A nanobody against the signal recognition particle 9 kDa protein

The surface this nanobody covers centres on a helix near the N-terminus of the signal recognition particle 9 kDa protein. Its exposed face is mostly polar, with acidic and basic side chains surrounding a glutamine and a threonine.

Target sequence: MYIEDWDEFYDKSEQLYRTDPKRTRFSFKFRHVEGKVVLKVTNDTVNLKFQTDKENDFKRIDQINSLFFRLTTEQ

Starting nanobody: QVQLQESGGGLVQPGGSLRLSCAASGTGSKIKYAGWYRQAPGKERELVASIGKTDSSVYAESVEGRFTISRDNVKNTLYLQMNSLKPEDTAMYYCRDLYRNSWGQGTQVTVSS

Backbone model:
Amino acid sequence: MYIEDWDEFYDKSEQLYRTDPKRTRFSFKFRHVEGKVVLKVTNDTVNLKFQTDKENDFKRIDQINSLFFRLTTEQ
Amino acid sequence: QVQLQESGGGLVQPGGSLRLSCAASGTGSKIKYAGWYRQAPGKERELVASIGKTDSSVYAESVEGRFTISRDNVKNTLYLQMNSLKPEDTAMYYCRDLYRNSWGQGTQVTVSS
């Protein structure tokens, strides 16, 4: 499922991890032809996707990477 | 510390409705990420619905279209509106603060004729 709004994608990604931390993980793919990055957060049954634009792709990757670092190191 | 207290459970006939409430109290008790879970006898506790800080919500397939999670940030209270109730919805319902990993004590919902 593609989410168009970044704040919604970030929010649902955090929800998914907190409800199902054992299965939830982040990945990304580079879409070579379009020059875009697709971010994916999934627990195998729910699949959250967000497509970046060129101006924001590194920022969005950094933001989601930082989110998952924080979530996985919380006690 | 945060305390969560559920209310609004009870006995209801199939097709009926109930509204569960979860009041949060204590120092720094603002709810940001929260959810409702349920546990039927002999089964594992399962997620029913969750809500994030932007009010975006996730629902279990078995309740989508029938249940609605919501939050009142002024009252610091989480709600679950349950419509078109079925006997399969019979369970102890728990609210959970997903940020603090805190649970309420639970409220029983029984759907029976």

Numbering runs sequentially along each chain rather than by an antibody scheme. All structures are computed, and each mutation's effect is inferred from the predicted interface, not measured.

At the start, the binder's Tyr33 in CDR1 lies across target Asp11, Glu14, Gln15 and Arg18. CDR2 hydrogen bonds to target Asp11 and Gln15, while CDR3 rests against target Arg18 and Thr19. Each step mutates the incumbent, the best design so far, and is compared with it.

Step 1 changes serine 50 to glutamate and glycine 52 to arginine, both in CDR2. Predicted affinity is lower. Binder Ser50 had hydrogen bonded to target Gln15, with Gly52 grazing target Asp11 and Gln15, and the variant has no reliable pose. Two long, charged side chains may crowd this spot, though their effects cannot be separated.

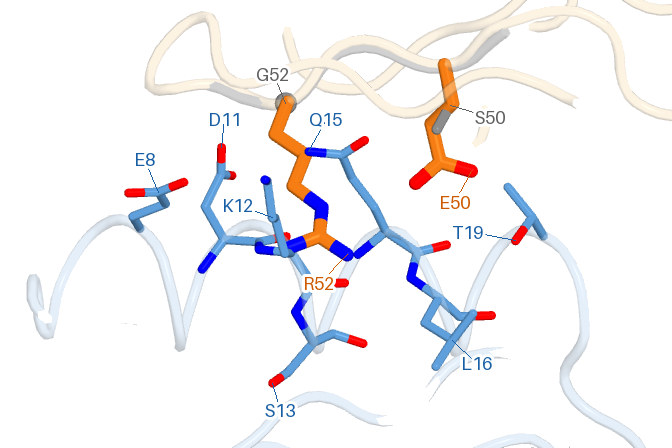
Serine 50 to glutamate and glycine 52 to arginine, overlaid on the earlier pose, with old side chains gray, new ones orange and target residues, including Asp11, Gln15 and Thr19, blue. Only one of the repeated predictions is pictured each time, with dashes for its possible hydrogen bonds; only those that persist from model to model count as bonds in the text.

Step 2 pairs tyrosine 33 to tryptophan with serine 56 to histidine in CDR2, and predicted affinity falls. The tyrosine had hydrogen bonded to target Asp11 and Glu14, and the serine to target Asp11 and Gln15. Bulkier replacements could disrupt that network, but the new placement is too uncertain to tell.

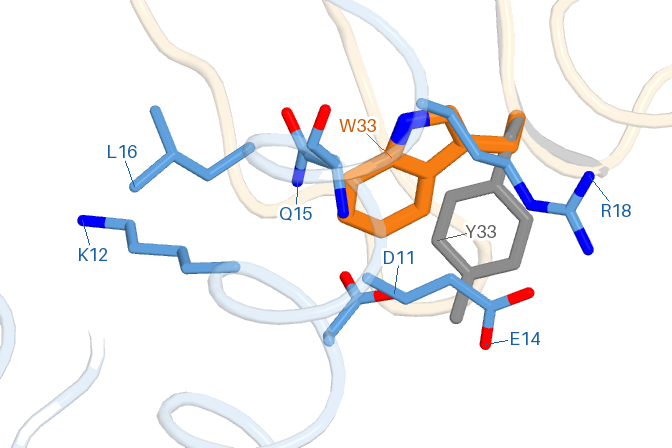
Tyrosine 33 to tryptophan, overlaid on the earlier pose beside target Asp11, Glu14, Gln15 and Arg18.

Step 3, serine 50 to glycine alone, gives lower predicted affinity. Glycine removes the hydroxyl that bonded to target Gln15, and the binder no longer docks convincingly. Since crowding cannot be the cause, the hydrogen bond itself probably matters.

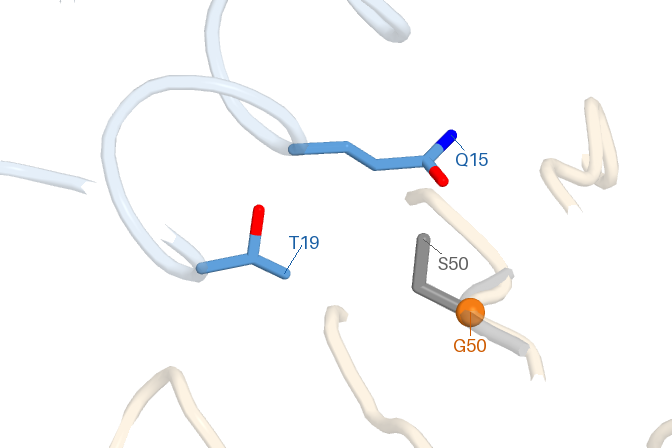
Serine 50 to glycine, overlaid on the earlier pose near target Gln15 and Thr19.

Step 4 takes arginine 96 to serine and tyrosine 99 to histidine in CDR3. The pair lowers predicted affinity. The arginine had only brushed target Arg18 and Thr19, whereas the tyrosine lay against Arg18. Weakening that packing is one possible cause, but there is no trustworthy pose and neither mutation is isolated.

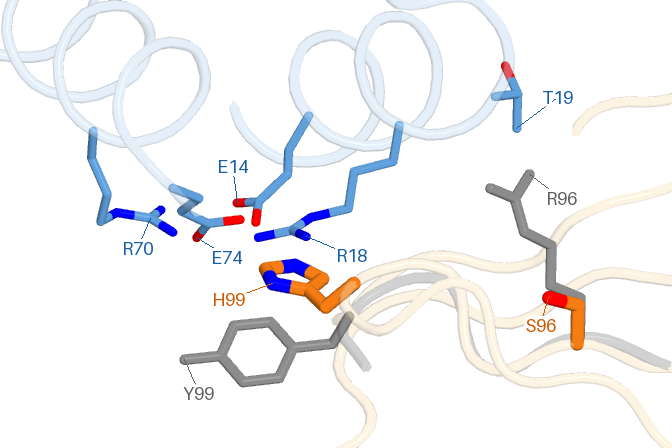
Arginine 96 to serine and tyrosine 99 to histidine, overlaid on the earlier pose with target Glu14, Arg18, Thr19, Arg70 and Glu74.

Step 5 changes threonine 54 to histidine in CDR2. Predicted affinity is much higher, and this variant replaces the starting design as the incumbent. The threonine had held target Asp11 through both backbone and side chain, yet the histidine makes no lasting contact. Instead the binder shifts. Its Tyr33 gives up hydrogen bonds to target Asp11 and Glu14, while in its framework Tyr37 bonds to the backbone of target Thr19 and Glu44 forms salt bridges with target Lys22 and Arg23. The benefit seems indirect: releasing one anchor may let the nanobody settle where its framework can contribute more.

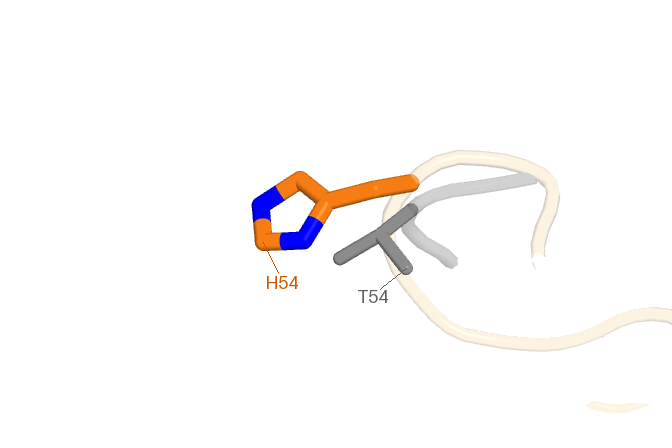
Threonine 54 to histidine, with the old binder overlaid on the new pose and no target residue near enough to draw.

In step 6, glycine 52 to asparagine lowers predicted affinity. The glycine had made a backbone hydrogen bond to target Gln15, and the asparagine bonds to target Asp11 and Gln15 and also packs against the latter. These added contacts do not explain the decline.

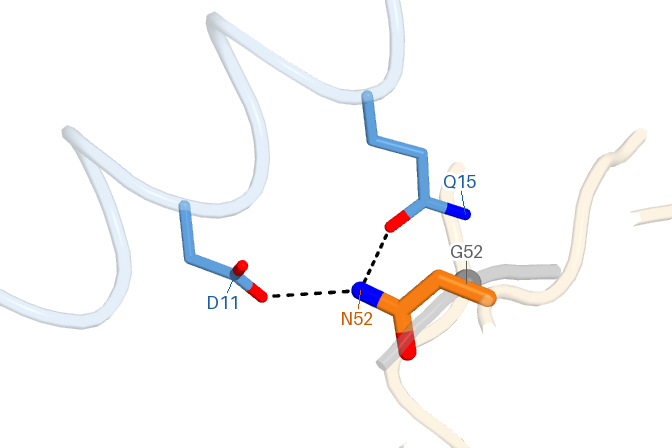
Glycine 52 to asparagine beside target Asp11 and Gln15.

Step 7 mutates valine 58 to leucine in CDR2, and predicted affinity is far lower. The valine sat against target Lys12 and Val46, whereas the leucine meets target Lys12, Gln15 and Leu16 in a shifted pose. Binder Tyr33 recovers its original hydrogen bonds, but binder Glu44 loses both salt bridges. The longer side chain appears to undo part of the rearrangement from step 5.

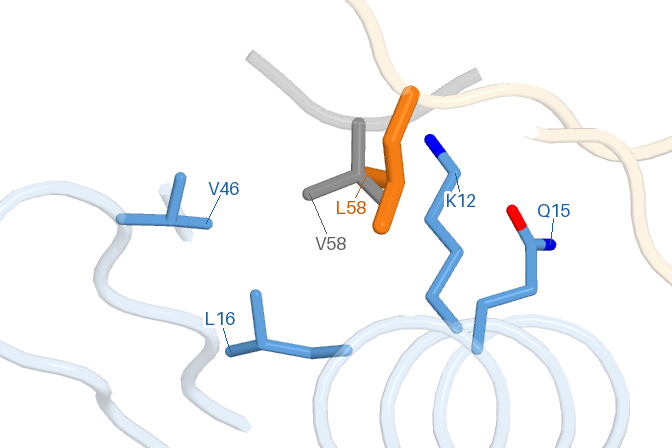
Valine 58 to leucine among target Lys12, Gln15, Leu16 and Val46.

Step 8 is leucine 98 to isoleucine in CDR3. Predicted affinity drops sharply. The leucine had packed against target Arg18 and Thr19, and its isomer yields no dependable pose. Branching nearer the backbone may fit poorly in this particular sequence background.

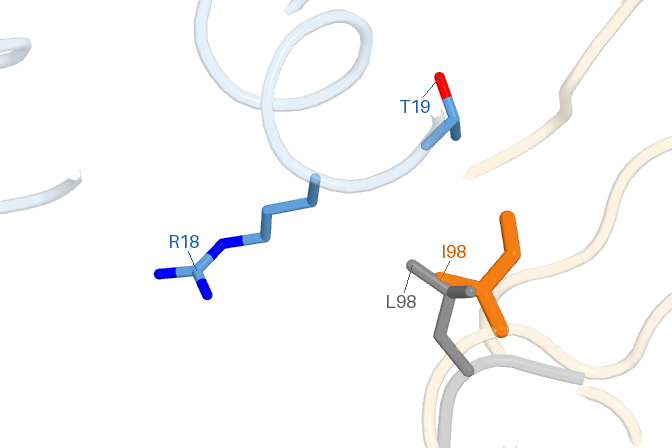
Leucine 98 to isoleucine next to target Arg18 and Thr19.

With lysine 53 to asparagine in CDR2, step 9 gives much lower predicted affinity. The lysine had only skimmed target Glu14 and Gln15, and the variant cannot be placed with confidence. Attraction to the helix's acidic residues may be lost, but such light contacts explain little.

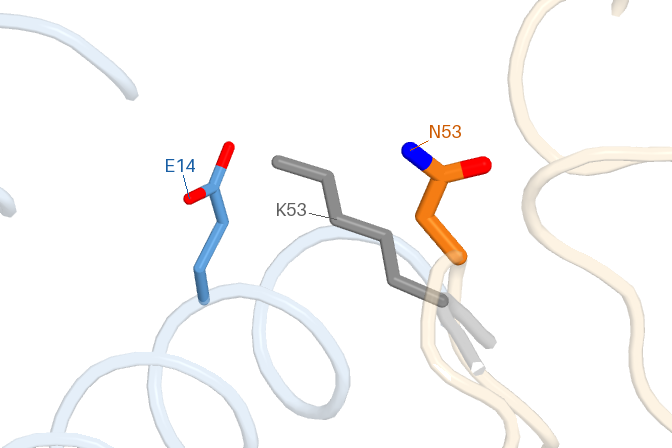
Lysine 53 to asparagine near target Glu14.

Step 10 tries serine 50 to leucine, and predicted affinity comes out far lower. In the incumbent, the serine bonds to target Gln15 through backbone and side chain and packs against target Thr19. Leucine leaves the docking unresolved. Taken with the glycine and glutamate variants, this suggests the site needs both small size and a hydrogen-bonding group.

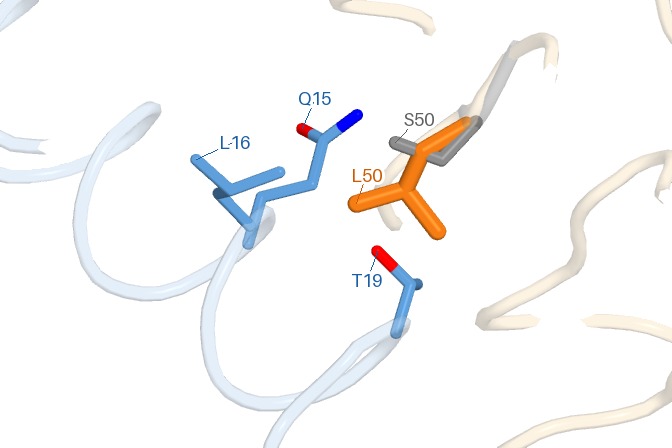
Serine 50 to leucine, overlaid on the earlier pose with target Gln15, Leu16 and Thr19.

Step 11 changes tyrosine 33 to arginine. Predicted affinity is lower. Where the ring packed against target Gln15 and Arg18, the arginine forms a salt bridge with target Glu14 and a hydrogen bond to Gln15, but brings its positive charge close to Arg18. Binder Glu44 also loses its bridge to target Lys22. The repulsion and that loss plausibly outweigh the new bonds.

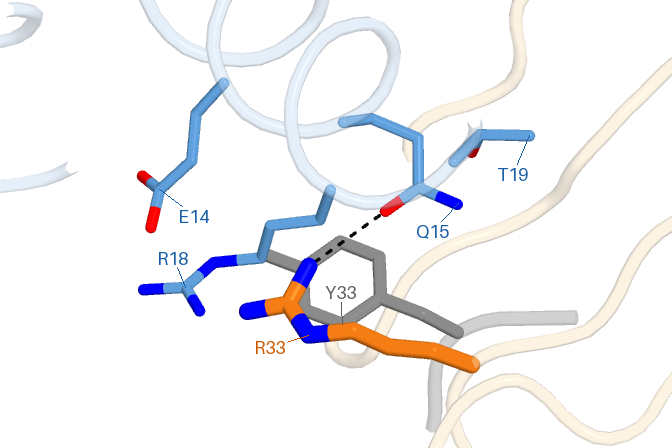
Tyrosine 33 to arginine with target Glu14, Gln15, Arg18 and Thr19.

Tyrosine 59 to methionine in CDR2, step 12, lowers predicted affinity greatly. The tyrosine had made only glancing contact with target Thr45 and Val46, yet no credible pose emerges with methionine. The contacts do not account for this, though the ring might support the binder's own structure.

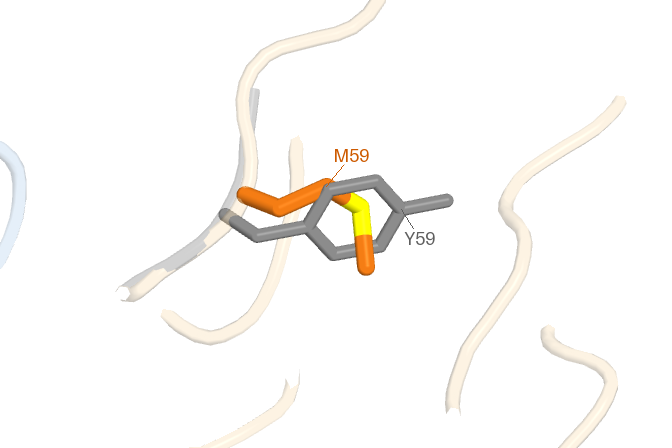
Tyrosine 59 to methionine, with no target residue close enough to show.

Step 13 takes serine 57 to leucine, also in CDR2, and predicted affinity is much lower. The serine lay just within reach of target Lys12 and Gln15, and the variant's placement is uncertain. Those slight contacts offer no clear explanation.

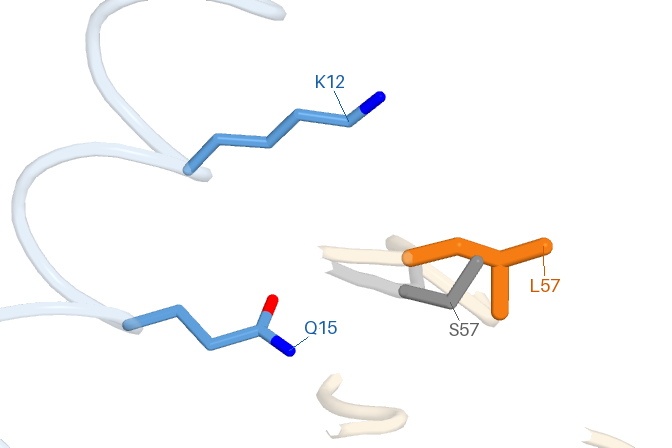
Serine 57 to leucine near target Lys12 and Gln15.

Step 14 mutates tyrosine 33 to leucine. Predicted affinity is higher, so Leu33 joins His54 in the incumbent. The leucine keeps the packing against target Gln15 and Arg18 and extends it to Thr19. Binder Ser56 gains a hydrogen bond to target Gln15 and binder Val58 packs against it, although binder Leu47 and Leu98 lose their packing with target Asp20 and Arg18, respectively. With the tyrosine no longer hydrogen bonding in this pose, a compact nonpolar side chain seems better suited to the carbon-rich parts of these polar residues.

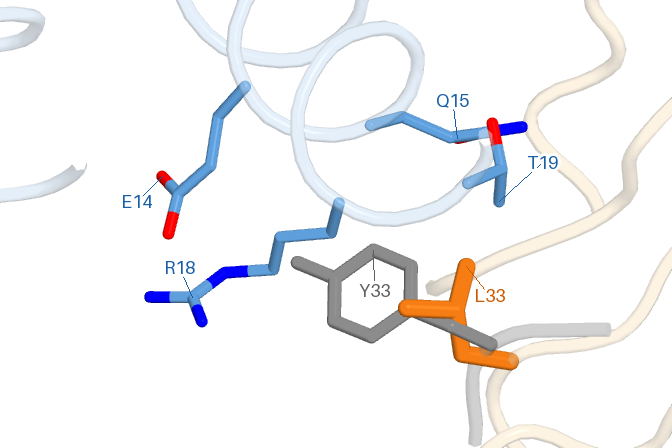
Tyrosine 33 to leucine with target Glu14, Gln15, Arg18 and Thr19.

Step 15 combines leucine 33 to asparagine with tyrosine 59 to valine, giving lower predicted affinity. The asparagine trades the leucine's packing for a hydrogen bond to target Gln15, while binder position 59 still only grazes target Val46. Binder Tyr37 and Glu44 lose their bonds to target Thr19 and Arg23, respectively. Lost packing is a reasonable suspect, but step 12 shows that position 59 is sensitive too.

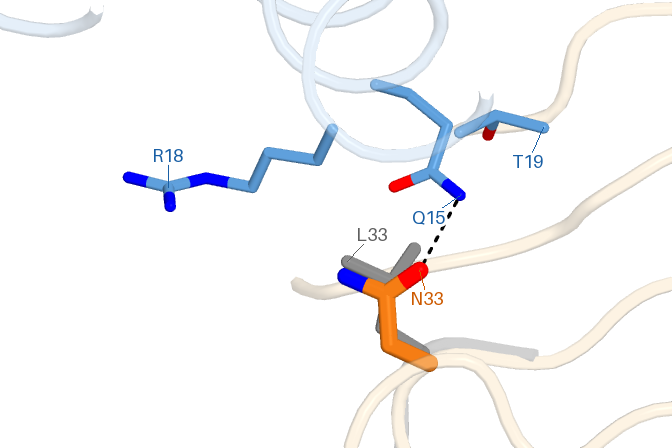
Leucine 33 to asparagine beside target Gln15, Arg18 and Thr19.

Step 16 combines serine 57 to leucine with leucine 98 to isoleucine. Predicted affinity is higher, and both mutations are kept. Binder Leu57 retains the backbone hydrogen bond that the serine had by now made to target Lys12. Binder Ile98 packs against target Arg18 as well as Thr19, where the leucine reached only Thr19, and its neighbour Tyr99 gains packing and a hydrogen bond with Arg18. Binder Ser50 loses its packing against target Thr19. A fuller grip on the arginine may explain the gain. Each mutation alone was strongly unfavorable while the binder carried Tyr33, so the reversal could reflect Leu33, the pairing, or both.

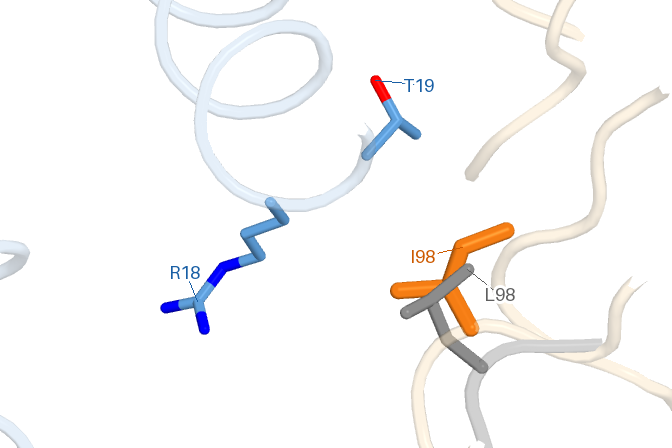
Leucine 98 to isoleucine beside target Arg18 and Thr19.

The best design overall is that of step 16, carrying Leu33, His54, Leu57 and Ile98. Its interface is confidently modelled, and its predicted affinity is far higher than the starting nanobody's.

Final nanobody: QVQLQESGGGLVQPGGSLRLSCAASGTGSKIKLAGWYRQAPGKERELVASIGKHDSLVYAESVEGRFTISRDNVKNTLYLQMNSLKPEDTAMYYCRDIYRNSWGQGTQVTVSS

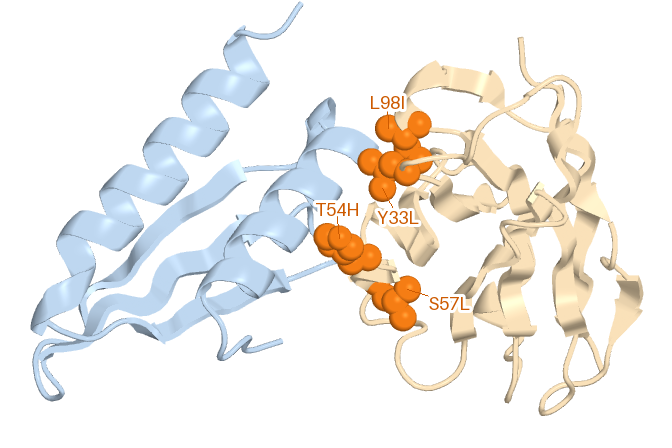
The whole final complex, with the target pale blue, the binder pale orange and side chains that differ from the start as orange spheres.

The predictions favor a binder that surrounds target Gln15, Arg18 and Thr19. Small polar serines at binder positions 50 and 56 hydrogen bond to the glutamine, leucine at 33 packs across all three residues, and isoleucine at 98 and tyrosine at 99 cover the arginine. Binder Val58 and the backbone at 57 hold target Lys12. The binder's framework completes the site, with Tyr37 and Leu47 on target Thr19, acidic Glu44 paired with target Arg23, and Glu61 bonded to target Thr45 and Asn47. Histidine at binder position 54 is preferred to threonine, apparently for the pose it allows.

The predictions disfavor replacing the binder's Ser50, enlarging its Gly52 or Val58, or putting a positive charge at position 33 beside target Arg18. They also favor keeping binder Lys53 and Tyr59 despite their slight contacts, and they support Leu57 and Ile98 only as tested together, alongside Leu33.